User: The target is a prolyl 4-hydroxylase alpha subunit Fe(2+) 2OG dioxygenase domain-containing protein from Hyphomicrobiales.

Target: MFWTKGERVYDPKVREAYNCKWVDEDLAGLTCGLIGRHEKTAIARERVEPMEIVCYPPGNGSERHLDGPHRSHSIVYFLNGGYGGGELAFDSGEVFRNLPVGSAVVWQNGPEAWHACLPITSGFKWIVVSWVRHAHALGAEREIHAQFRPKVEAESA

Starting minibinder: MIEEINFGITPEDIEEIFEDAKREVREELAELGGDEDAYLERLFRKFQEDPSEFADELAEKVFNGEATEVEKLLFARLLRKVFRVMLVLQ

Predicted complex (target, then binder):
């Protein structure tokens, strides 16, 4: 479940942070509700991927990236404040920092959704990331689920 | 399209979340026959002194594998309660 060792993950879609996968049906339900408003219809639970609890220590962050074309939406739930740096920054110019505990930022993925988590300068930043797949991408979910085991599960098991 | 959502969690809600989590951890530990009340109270006093620092230290210990069983249980209960409060406020 959790990484017990701080490792820098250096991969095009990856952040420099600690993370673990987490499945919680109440949080998945919250995500479904939020995205259902955007799509104006109930969305299938299986579109919600296993979530990540992410911790950014000082000096860590996530370089500018897209979350992937198979995902219709991304959600970041903010768990704490009081850290320096760590802005969730989009290419559009929008920046989110030090949001109250229990805030969320929801966005549609697409070519305009390039974003980063700027380096942490003090304290620790805690978030939960929830990704929602396009309905047409559900066939690939089995392969994505299998991929969760090679790196993260081997270290936390 | 980017949307910011504030669920309206108040400082009073956060304080209640911590008290509820502390109560649940105490009850679970008592069922296991342990007496960790003094330790749990020390953890809670650290929270009252500096909630942000306490949360950072607790979570770092959990991710580094250095957390005690009490600390792991408290972390898990705190996290679930934050999300349950957001779900209620939705």
């Amino acid at each position: 479940m959790f990484w017990t060792k701080g490792e820098r993950v250096y991969d095009p879609k990856v952040r420099e942070a600690y993370n673990c996968k987490w499945v919680d049906e109440d949080l998945a339900g919250l995500t479904c509700g939020l995205i259902g408003r955007h799509e104006k219809t109930a969305i299938a639970r299986e579109r919600v991927e296993p979530m990540e609890i992410v911790c950014y220590p000082p000096g860590n962050g996530s370089e500018r990236h897209l979350d992937g074309p198979h995902r219709s939406h991304s959600i970041v739930y903010f768990l704490n404040g009081g850290y320096g740096g760590g802005e969730l920054a989009f290419d559009s110019g929008e920046v989110f920092r030090n949001l109250p505990v229990g805030s969320a930022v929801v966005w549609q993925n697409g070519p305009e959704a390039w974003h980063a988590c700027l380096p942490i300068t003090s304290g620790f930043k805690w978030i939960v990331v929830s990704w929602v797949r396009h309905a047409h991408a559900l066939g690939a979910e089995r392969e994505i689920h299998a991929q969760f085991r090679p790196k993260v599960e081997a270290e936390s098991a | 399209m980017i949307e910011e959502i504030n669920f309206g969690i108040t400082p009073e809600d956060i304080e209640e979340i911590f008290e509820d989590a502390k109560r649940e951890v105490r009850e679970e530990l008592a069922e296991l026959g342990g007496d960790e009340d003094a330790y749990l109270e020390r953890l809670f006093r650290k929270f009252q002194e500096d909630p942000s620092e306490f949360a950072d230290e607790l979570a770092e210990k959990v991710f580094n594998g250095e957390a005690t069983e009490v600390e792991k249980l408290l972390f898990a209960r705190l996290l679930r309660k934050v999300f349950r409060v957001m779900l209620v406020l939705q």

Model: All structures and binding outcomes here come from computation, not experiment.

User: What does A59Q/F63G do in the binder's third helix?

Model: It is a predicted loss. Q59 adds hydrogen bonds to target N80 and W126, but G63 gives up a ring that lies against target Y18, C55, W126 and their neighbours. Losing that hydrophobic cover may outweigh the new bonds. The start remains the running best.

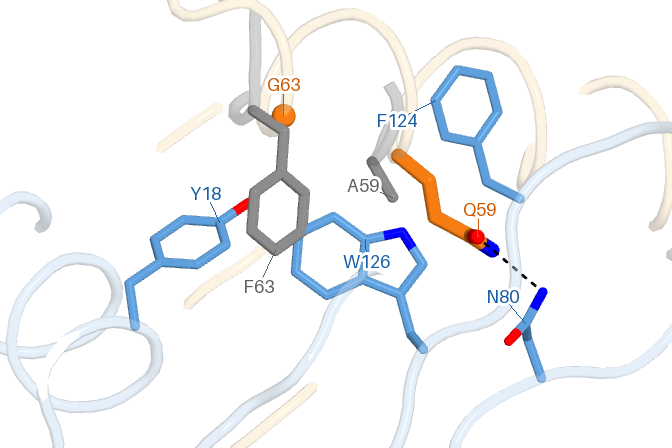
A59Q/F63G near target Y18, N80 and W126, with the old binder overlaid on the new pose (old side chains gray, new orange, target residues blue). These views use one predicted model apiece and draw its polar contacts as dashes; some don't hold up in repeat predictions, and the text doesn't count them.

User: What about E3V/E60R?

Model: The pair is expected to help and becomes the running best. On the binder's strand, V3 loses glutamate's hydrogen bond to target H38 but keeps the backbone bond to V106. In helix 3, R60 rests on target F124, as E60 does. These contacts do not explain the gain.

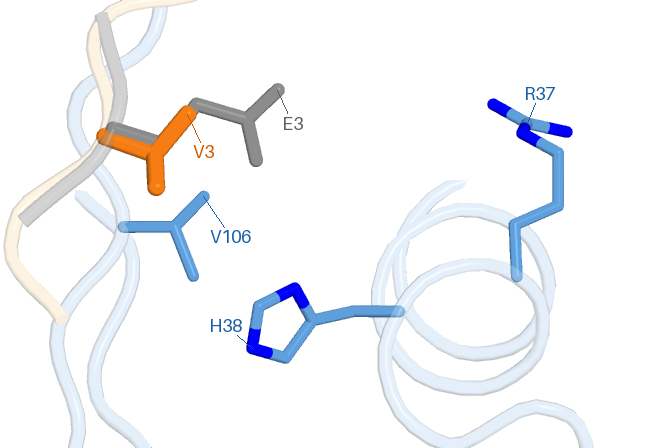
E3V beside target R37, H38 and V106.

User: How does V3M/F83W compare with that?

Model: It is inferior by the score. M3 retains the backbone bond. In helix 4, F83 sits among target W22, L27, Y77, L79 and V128; tryptophan trades Y77 for D24, and binder L79 loses touch with target L79. The larger ring may fit poorly, though its effect is not isolated.

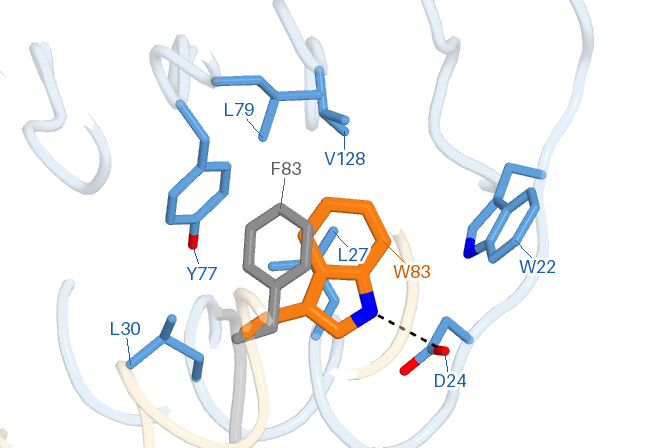
F83W among target W22, D24, L27 and Y77.

User: And R60E/F63Y, in helix 3?

Model: This is predicted to be deleterious. Position 60 still meets target F124. Y63 keeps target Y18 but shifts from C55 and W126 to P57 and F124, losing a backbone hydrogen bond to R8. Either the added hydroxyl or the charge reversal could be responsible.

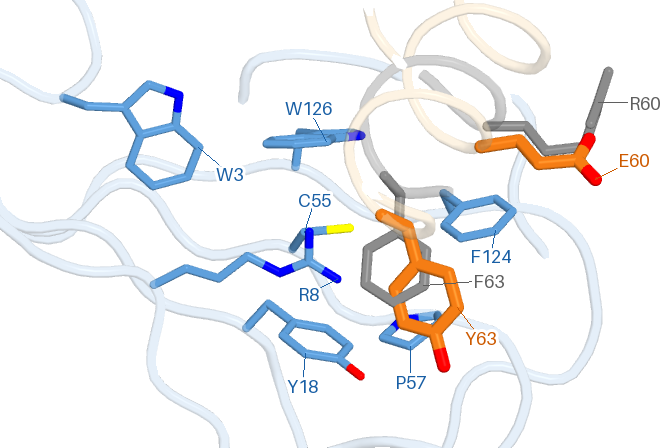
R60E/F63Y with target R8, Y18, P57 and F124.

User: What happens with F83Y/L87F/Q90F, near the binder's C-terminus?

Model: A large predicted loss follows, and the variant cannot be placed reliably. In the running best, F83 occupies a mostly hydrophobic pocket, while L87 and Q90 lean on target L30. Burying a hydroxyl or adding two bulky rings might disrupt that fit.

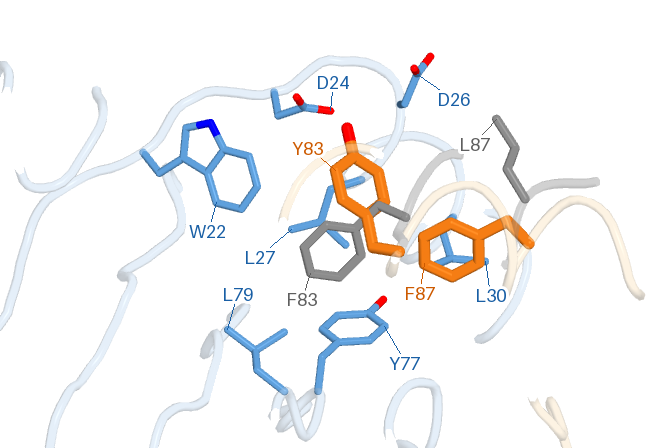
F83Y and L87F, overlaid on the earlier design's pose, near target W22, D26, L30 and Y77.

User: How does N6Y/L79W/R80F fare?

Model: It is expected to hurt badly. Beforehand, strand residue N6 and helix 4 residue R80 only graze the target, whereas binder L79 nestles against target W22, I53 and L79. Tryptophan may overfill that space, but the new pose is too uncertain to tell.

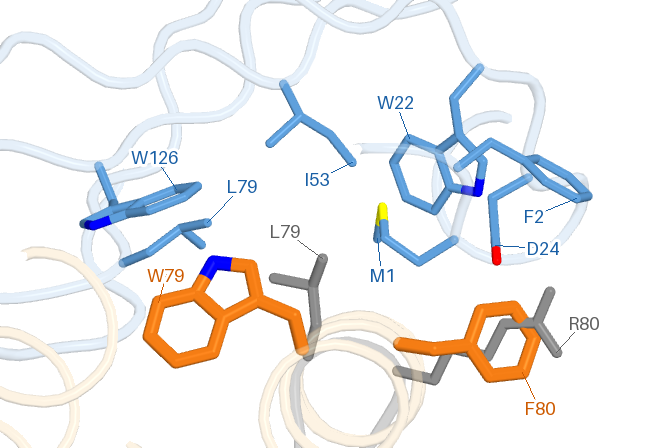
L79W and R80F near target W22, D24, I53 and L79.

User: What does V3N/F75N/R80Q give?

Model: A predicted loss. N3 regains a hydrogen bond to target H38, but in helix 4, F75's contact with target W126 disappears, and neither N75 nor Q80 finds a lasting partner. The new polar bond plausibly fails to repay the lost aromatic packing.

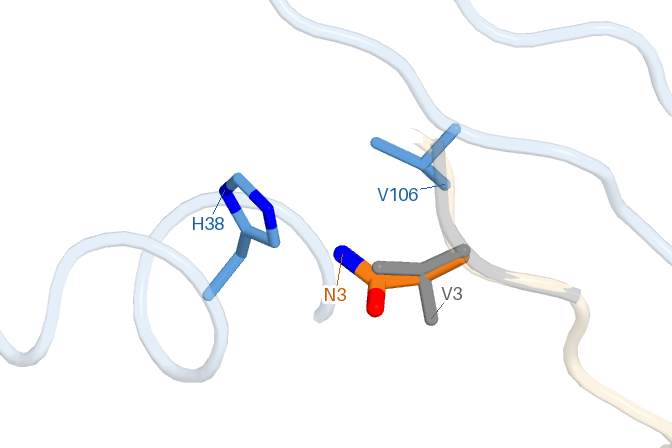
V3N beside target H38 and V106.

User: What about M1S/M86S, at opposite ends of the binder?

Model: It is far inferior by the score, with no dependable pose. M1 bonds to target Q108 through its backbone, which serine could also do. M86, in helix 4, covers target L30 and G102, so shortening that nonpolar side chain seems the likelier cause.

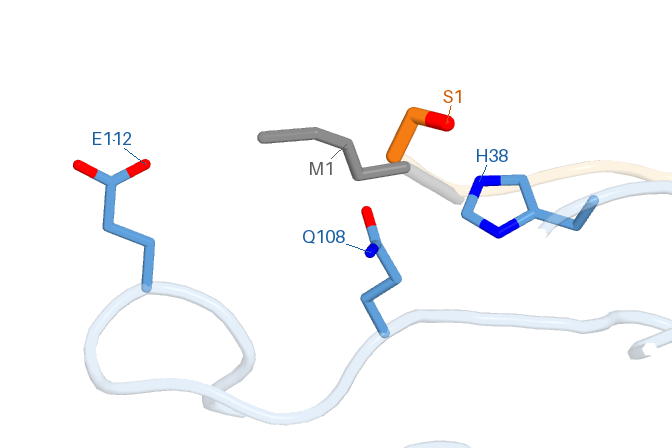
M1S near target H38, Q108 and E112.

User: And the trial with F63S/N64L/L79A?

Model: It is predicted to be strongly deleterious, leaving the binder's placement unresolved. N64 has no stable contact to lose, but F63 and L79 supply hydrophobic packing from helices 3 and 4. Shrinking both probably loosens the two helices' hold at once.

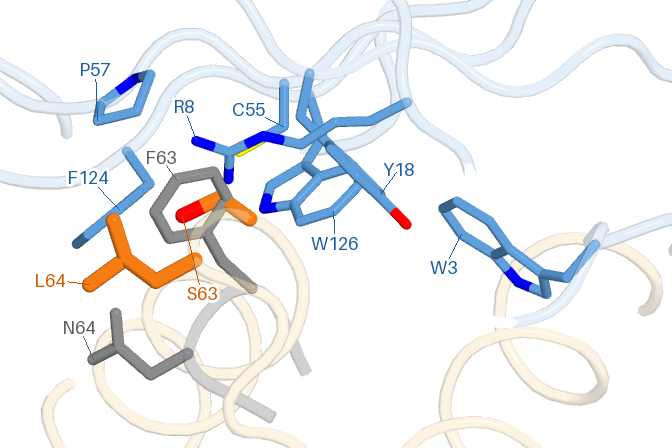
F63S and N64L near target Y18, C55 and W126.

User: What does S52N/V82L do?

Model: It brings a large predicted gain and becomes the running best. In helix 3, S52 has no lasting contact, whereas the longer N52 reaches the target loop at G81 and G82, where glycines leave the backbone accessible. In helix 4, L82 only brushes target L79 and V101, loosening valine's contact with V101. Among other shifts, binder F75 picks up target I53. The new loop contact is a plausible cause, but the mutations are not tested separately.

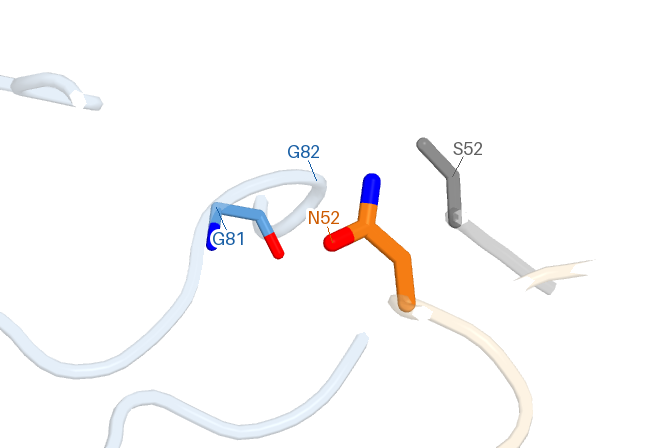
S52N beside target G81 and G82.

User: From there, what about N52S/F63E/F75Y?

Model: This is expected to hurt greatly, and no trustworthy pose emerges. It removes the asparagine that reaches the glycine loop, puts a charge where F63 meets target Y18, C55, P57 and F124, and adds a hydroxyl where F75 meets target W3, I53 and W126. Each could contribute.

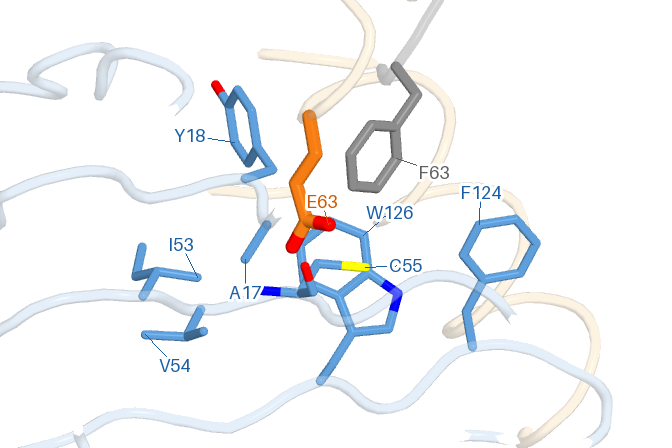
F63E, overlaid on the earlier design's pose, near target Y18, C55 and F124.

User: How does V3T/M86S turn out?

Model: It is a large predicted loss, without a reliable complex. V3 now lies against target H38, and M86 against target L30, Y77 and G102. Threonine roughly preserves valine's shape, and both trials containing M86S fare very poorly, which points toward the methionine without proving it.

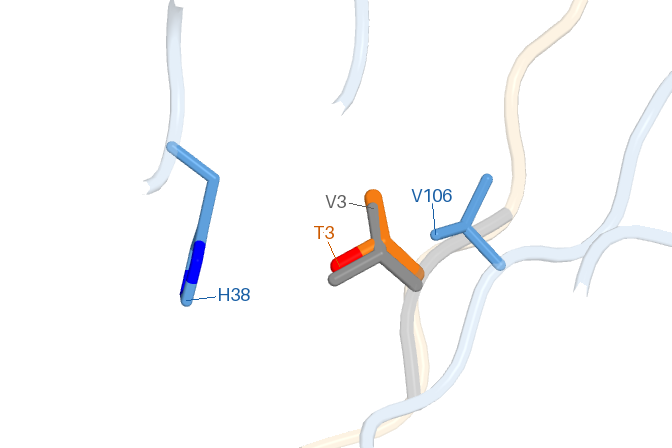
V3T beside target H38 and V106.

User: And F63A/F83Y?

Model: By the score it is far inferior, and its contacts cannot be read with confidence. Alanine removes the ring facing target Y18 and F124, while tyrosine adds a polar group where F83 meets target W22, L27, Y77 and V128. Both sites appear to prefer phenylalanine, although neither is ever mutated alone.

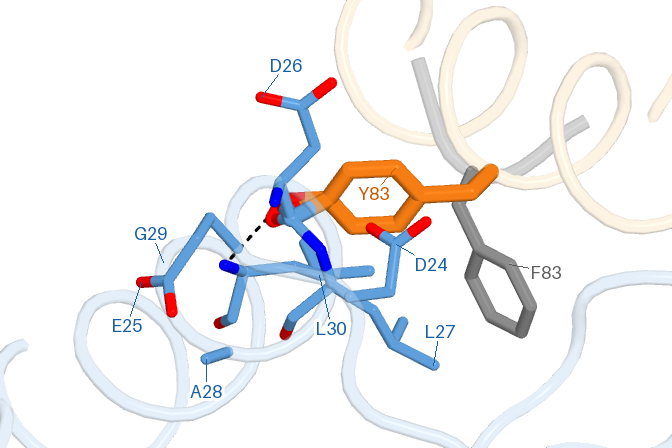
F83Y near target D24, D26, L27 and L30.

User: What comes of I2Y/L58G/R84K?

Model: The combination is predicted to be highly deleterious, with no settled pose. On the strand, I2 fits among target F90, F96 and W107, where tyrosine may be too large. L58 only skims target W126, but glycine could destabilize helix 3. Lysine keeps the charge of R84, though perhaps not its salt bridge to target D26.

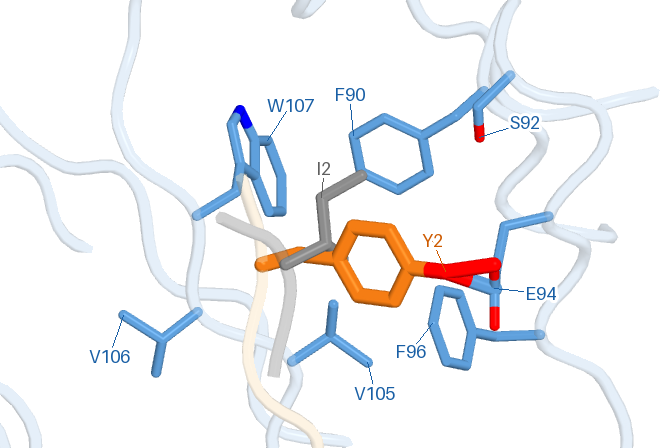
I2Y among target F90, E94, F96 and W107.

User: What about I14L/L58F/L87K?

Model: It is predicted to be beneficial and becomes the running best. L14, in helix 1, firms up a marginal contact with target V101, and F58 does likewise with target W126. In helix 4, K87 keeps leucine's contacts with target D26 and L30, adds G29, and forms a salt bridge to D26. Lysine's nonpolar stem and charged tip seem suited to this mixed surface. Binder L79 loses target W22, and no single mutation can be credited with the gain.

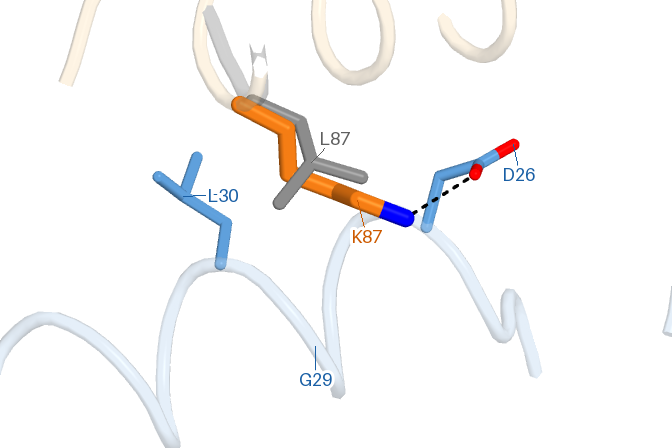
L87K beside target D26, G29 and L30.

User: Which design is best overall?

Model: That one, which is far superior to the start by the score and has a confidently modelled interface. It carries E3V/I14L/S52N/L58F/E60R/V82L/L87K.

Final design: MIVEINFGITPEDLEEIFEDAKREVREELAELGGDEDAYLERLFRKFQEDPNEFADEFARKVFNGEATEVEKLLFARLLRKLFRVMKVLQ

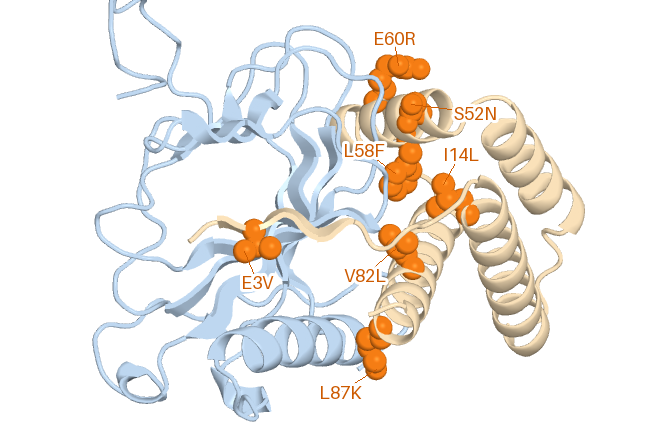
The final complex, with the target pale blue, the binder pale orange and side chains that differ from the start as orange spheres.

User: What does this target want from a binder?

Model: The predictions favor an N-terminal strand paired with the backbone of target A104, V106 and Q108, with compact nonpolar residues such as I2 and V3. In helix 3, they favor phenylalanines at 58 and 63, against target W126, Y18 and F124, and an asparagine at 52, which hydrogen-bonds to the backbone of target G81 in the final model. In helix 4, they favor hydrophobic F75, L79, F83 and M86, with positive R84 and K87 beside target D26.

They disfavor shrinking these hydrophobic anchors, making them polar, or enlarging binder positions 2, 79 and 83. Extra hydrogen bonds do not appear to compensate for lost aromatic packing. Because every trial combines mutations, each single-position preference remains an inference.